# Interface chemistry of a minibinder designed against ArsD

The target was ArsD from Lactobacillales, a transcriptional repressor of the arsenical resistance operon. The site spanned a helical region and neighbouring loops, with nonpolar side chains bordered by polar ones. The binder was a three-helix miniprotein of 84 residues. All structures and outcomes described here were computed predictions, not experimental measurements.

Target sequence: MEKLAIYEPALCCSTGVCGPSVDENLIRITAVMQHVRKVEGKQMVRYNLSANPNSFIRNEAVQQVLQEKGIDGLPVTVLNNDTIVKVGDYPTNQEIADWLGVSLEKTTASTVK

Starting binder sequence: SEADERTATVLEIIFKDIVKESPKFSYKRVMNVLRDLMDLVRDHIRKIKESGDDSPMALRILRRLRRLYRAIKRFYEKVKAAAQ

In the starting model, binder helix 1 ran from target E60, Q63 and Q67, across the nonpolar I57, L66, L49 and I71, to the loop bearing A10 and L11. Helix 2 lay alongside, over target S50 and P53. A script chose the changes, and each variant was made from the best design so far, called the template.

## Helix 2 and the nonpolar centre

The first variant combined V33->E and L40->F in helix 2, where V33 had touched target L11 and S50, and L40 had rested on target P53 and I57. For predicted binding, the pair was inconsequential, and the starting design remained the template. E33 still touched target L11 and formed a hydrogen bond to S50, while F40 kept only target P53. Binder R6 and D17 gained hydrogen bonds to the target backbone, but R6 lost target Q67, and V10 traded target Q63 and L66 for I57. These gains and losses may have cancelled.

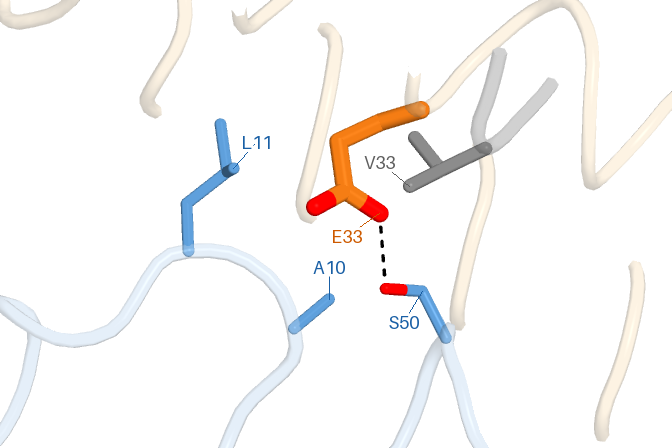
V33->E beside target A10, L11 and S50, with the old side chain in gray, the new one in orange and target residues in blue. In every panel, a dashed line is a polar contact in that particular model; the description keeps to bonds found in a majority of the models.

L11->E replaced a leucine of binder helix 1 that had lain against target I57. This variant was predicted to bind less tightly than the template and was discarded. It could not be placed reliably on the target, so its contacts were unknown. A carboxylate pressed against isoleucine would shed water without gaining a polar partner, which was a plausible cause.

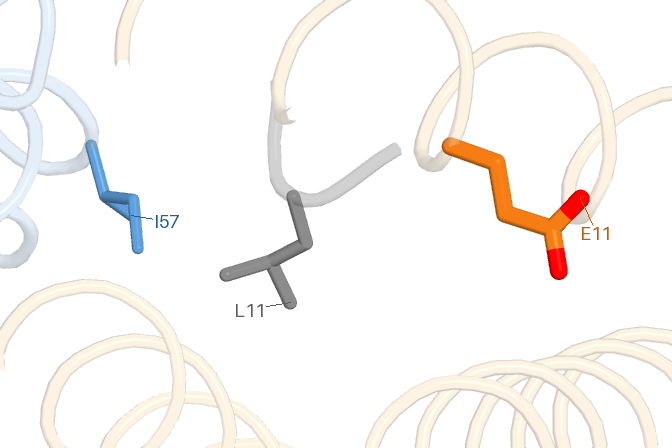
Binder L11->E near target I57, with the variant laid onto the template's pose.

L40->I altered only the helix 2 residue that had touched target P53 and I57. Compared with the template, it was computed to be equivalent and was not kept. I40 retained target P53 but not I57, and binder E21 lost contact with target L11. The contact between position 40 and target I57 therefore seemed dispensable.

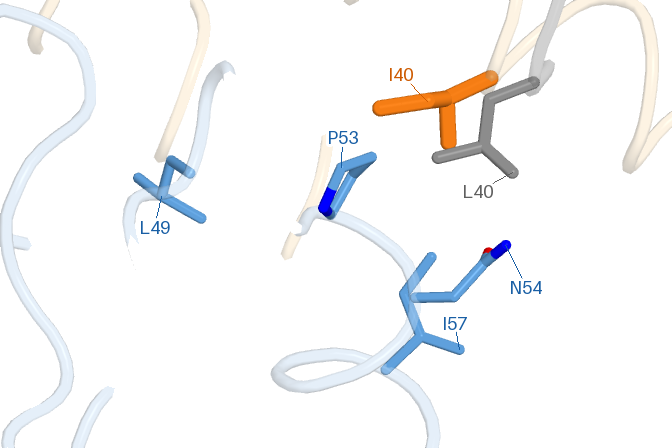
L40->I with target L49, P53, N54 and I57.

## Helix 1 along the site

D17->M removed a helix 1 aspartate that had hydrogen bonded to the backbone of target A10 and touched A10, L49 and I71. The change had no appreciable effect on predicted binding, and the template stood. M17 lay against target L49 and I71 but gave up A10. A better match to these nonpolar neighbours may have offset the lost hydrogen bond.

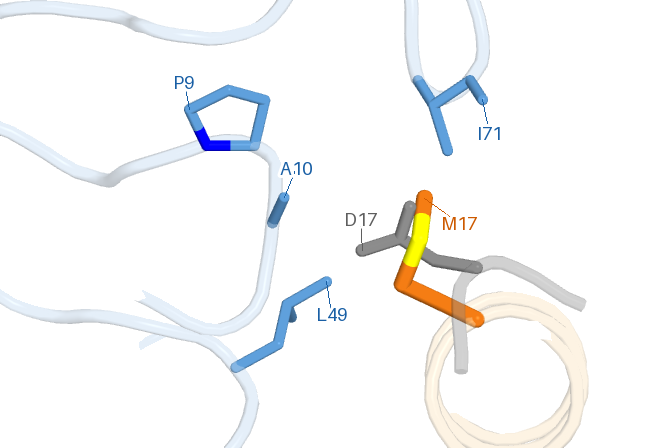
D17->M with target P9, A10, L49 and I71.

R6->E reversed a charge near the start of helix 1, where the arginine had formed a salt bridge with target E60, a hydrogen bond to Q63 and a contact with Q67. The variant was expected to bind more weakly than the template and was dropped. No dependable model of its complex emerged. Repulsion between the new glutamate and target E60 was a likely contributor.

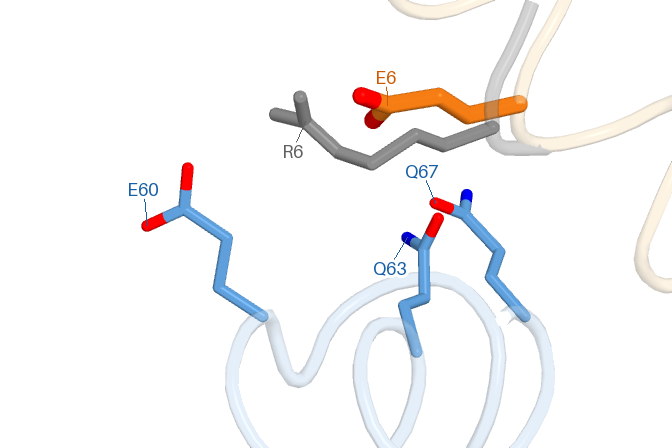
R6->E with target E60, Q63 and Q67.

D17->V put a small branched side chain in place of the aspartate that had met target A10, L49 and I71. Against the template, predicted binding was about equal, so D17 stayed. V17 touched target P9, L49 and I71, with no hydrogen bond to A10. Like methionine, it suggested that nonpolar contact could stand in for that bond without improving on it.

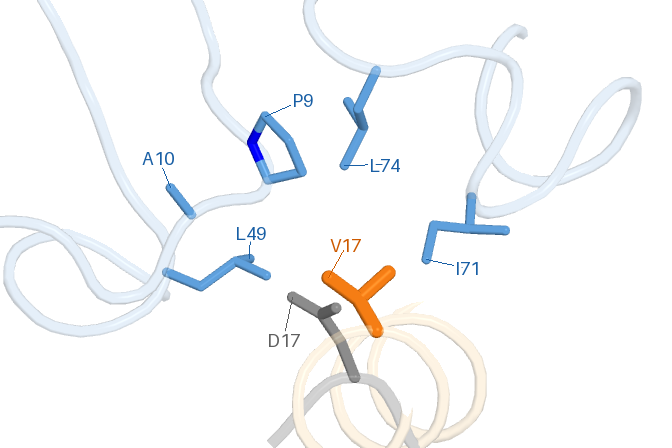
D17->V with target P9, A10, L49, I71 and L74.

R6->T was paired with R29->M. Binder R6 had engaged target E60, Q63 and Q67, whereas R29 in helix 2 had only grazed target L11, C12 and C13. For predicted binding, the combination was harmful, and neither change was kept. The binder's placement became uncertain. Threonine may have been too short to cover the target glutamines as arginine had, although this variant could not separate the two changes.

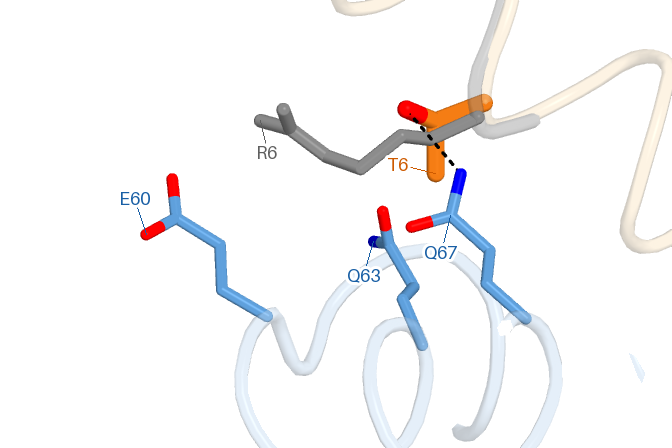
R6->T with target E60, Q63 and Q67.

K20->L replaced a lysine late in helix 1 that had leaned on target I71. Taken alone, the change was predicted to leave binding about as tight as the template's, and it was not adopted. L20 made no persistent contact with the target, implying that the lysine's contact had contributed little.

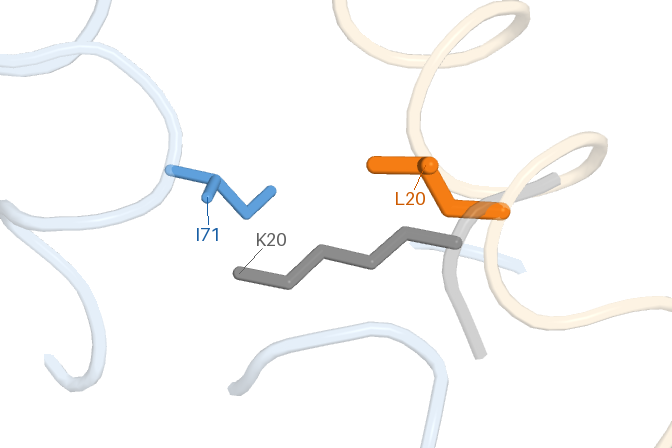
K20->L with target I71.

V10->F enlarged a helix 1 residue that had nestled against target Q63 and L66. Relative to the template, predicted binding was worse, and valine was retained. The variant had no reliable bound arrangement. The aromatic ring was probably too bulky for a place where the helix lay close to the target.

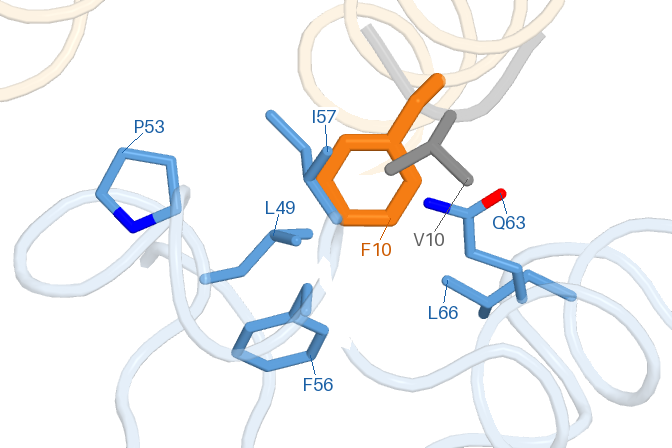
V10->F with target L49, P53, F56, I57, Q63 and L66.

## Helix 3 and the loop end of the interface

A71->D introduced a charge in binder helix 3, at an alanine with no lasting target contact. The change was inconsequential for modelled binding and was left behind. D71 likewise stayed clear of the target, which probably explained the tolerance. Binder D17 lost its packing against target A10, for no evident reason.

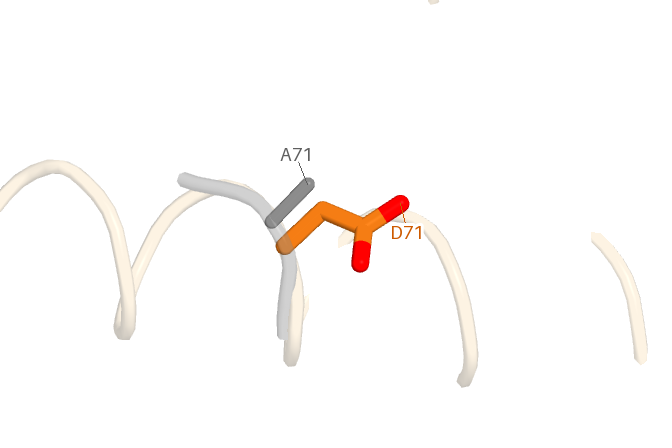
Binder A71->D, with no target residue close enough to be drawn.

D17->E was combined with F25->D, in the loop following helix 1. D17 had hydrogen bonded to target A10 and touched A10, L49 and I71, while F25 had rested on target L11. This variant was predicted to bind far more tightly than the template and became the new template.

E17 kept target L49 and I71 but not A10, and D25 had no stable target contact. Elsewhere, binder R6 reached target Q64, T7 hydrogen bonded to target Q63 and V10 met target I57, while E21 lost target L11. Helix 1 may have settled into a more favorable position, but the local contacts did not explain so large a gain, and neither change could be credited alone.

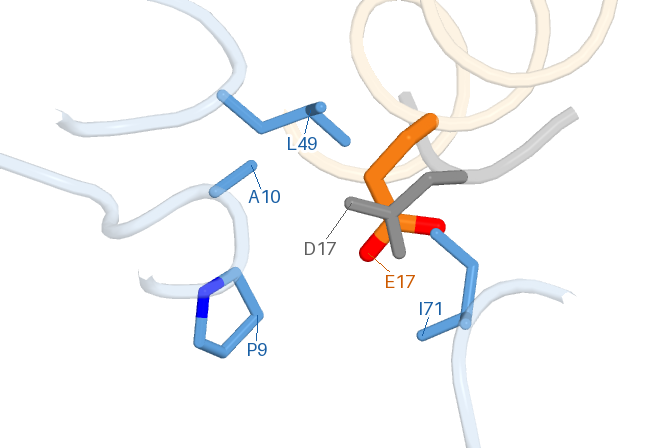
D17->E with target P9, A10, L49 and I71.

D25->L then replaced the new loop aspartate, which had lacked a regular partner on the target. Compared with the template, predicted binding was better, and L25 was carried forward with E17. The leucine only brushed target L11, C12 and S50. However, binder R29 now lay against target S50 and hydrogen bonded to it, and the R6 hydrogen bond to target Q63 was re-established. Binder I13 lost target L66, and I14 lost target P53. An uncharged residue may have suited the nearby target loops better, or freed R29 from attraction to D25. Aspartate at position 25 was evidently not needed to sustain the preceding gain.

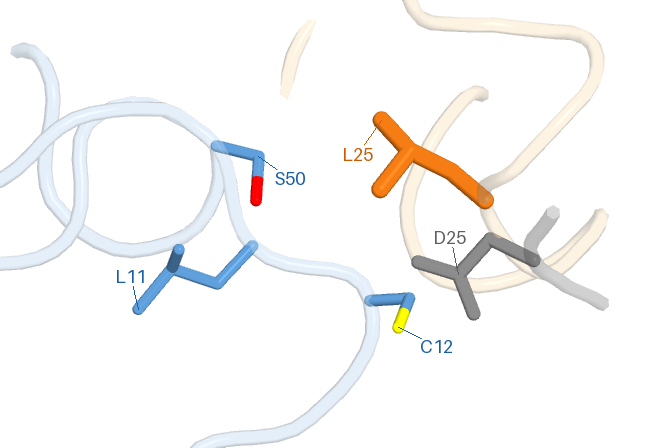
D25->L with target L11, C12 and S50.

## The polar margins and the supporting helix

T7->L and L40->S were made together. In the template, T7 in helix 1 had hydrogen bonded to target Q63, and L40 in helix 2 had touched target P53 and N54. For predicted binding, the pair made little difference and was not retained. L7 only skimmed target I57 and Q63, as S40 did target N54 and I57. Binder D36 picked up target P53, perhaps compensating for the missing leucine, while V10 lost target I57.

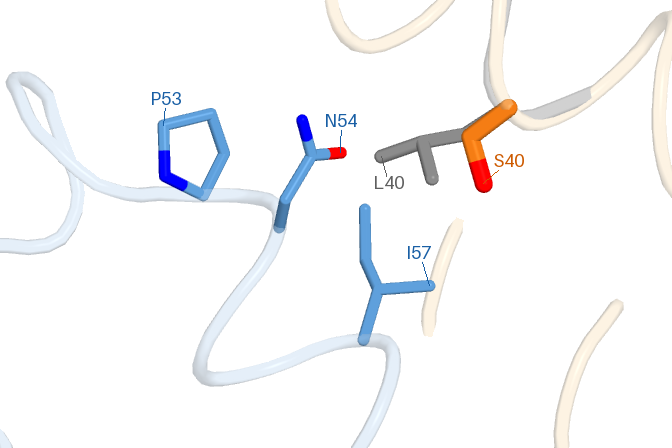
L40->S with target P53, N54 and I57.

R29->M, now on its own, removed the helix 2 arginine that had hydrogen bonded to target S50 and touched S50 and A51. The variant was expected to bind about as tightly as the template, which stayed in place. M29 met target C12, and binder L25 settled against target C12 and S50, so new packing plausibly replaced the hydrogen bond. This pointed toward R6->T as the cause of the earlier paired loss, although the template had changed in between.

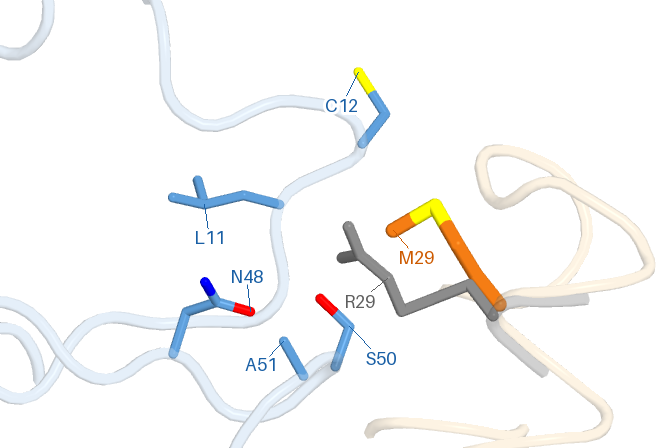
R29->M with target L11, C12, N48, S50 and A51.

I61->T placed a smaller, polar residue in helix 3, where the isoleucine had made no sustained target contact. Against the template, it was computed to be equivalent and was not kept. T61 also stayed off the target, consistent with a position outside the interface. Binder L37 gained a contact with target P53 without apparent benefit.

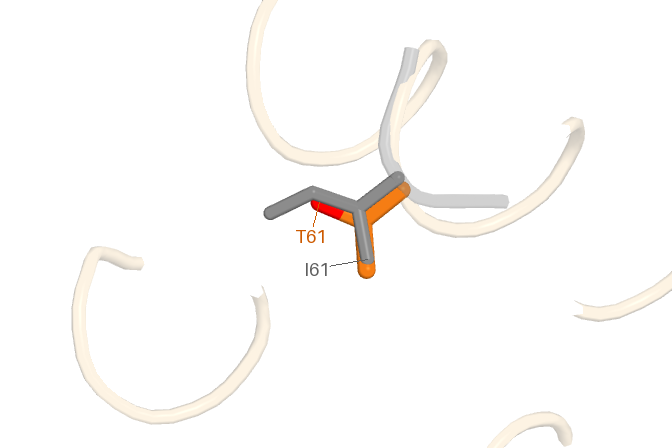
I61->T, with no target residue near enough to be shown.

R6->M was combined with Y69->F. Binder R6 had stretched along target E60, Q63, Q64 and Q67, with a salt bridge to E60 and a hydrogen bond to Q63, whereas Y69 in helix 3 had held no consistent target contact. The changes were inconsequential for predicted binding, and the template was kept. M6 lost both polar bonds but still covered target Q63, Q64 and Q67. The backbone of binder T7 gained a hydrogen bond to target Q63, and F69 remained unengaged. On this template at least, reach at position 6 seemed to matter more than positive charge.

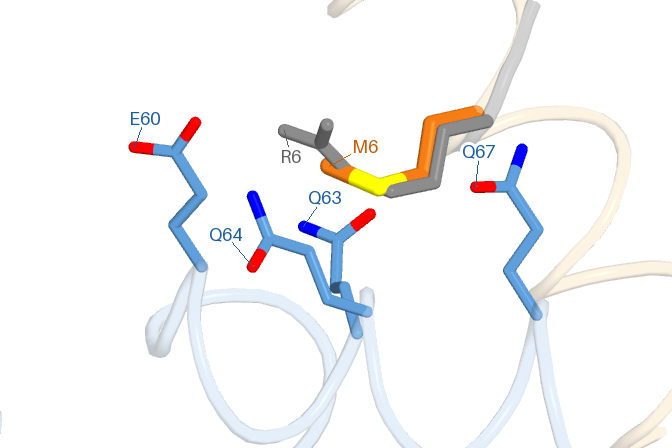
R6->M with target E60, Q63, Q64 and Q67.

## The interface as a whole

The best design was the D25->L variant, which differed from the start by D17->E and F25->L. It was predicted to bind far better than the starting design, and its interface was modelled with confidence.

Final binder sequence: SEADERTATVLEIIFKEIVKESPKLSYKRVMNVLRDLMDLVRDHIRKIKESGDDSPMALRILRRLRRLYRAIKRFYEKVKAAAQ

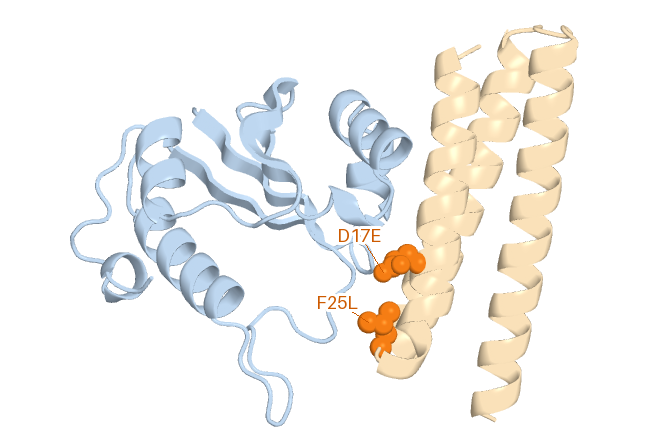
The final complex, with the target in pale blue, the binder in pale orange and side chains that differ from the start as orange spheres.

The predictions favored a binder whose first helix laid aliphatic side chains across the target's nonpolar centre. Binder V10, L11, I13 and I14 together covered target L49, I57, L66 and I71, with a compact residue preferred at position 10 and a nonpolar one at position 11. Beside the target glutamines, they favored a long side chain at position 6, either arginine or, on the improved template, methionine. At the other end, the best combination was glutamate at position 17, against target L49 and I71, with leucine at position 25. Helix 2 covered target S50, A51, P53 and N54 through positions 29, 33 and 40 and accepted varied chemistry, while the tested helix 3 positions mattered little.

The predictions argued against an acidic residue at position 6, facing target E60, or at position 11, facing target I57, and against a bulky ring at position 10. They also placed aspartate below leucine at position 25 and, less certainly, disfavored a short side chain at position 6.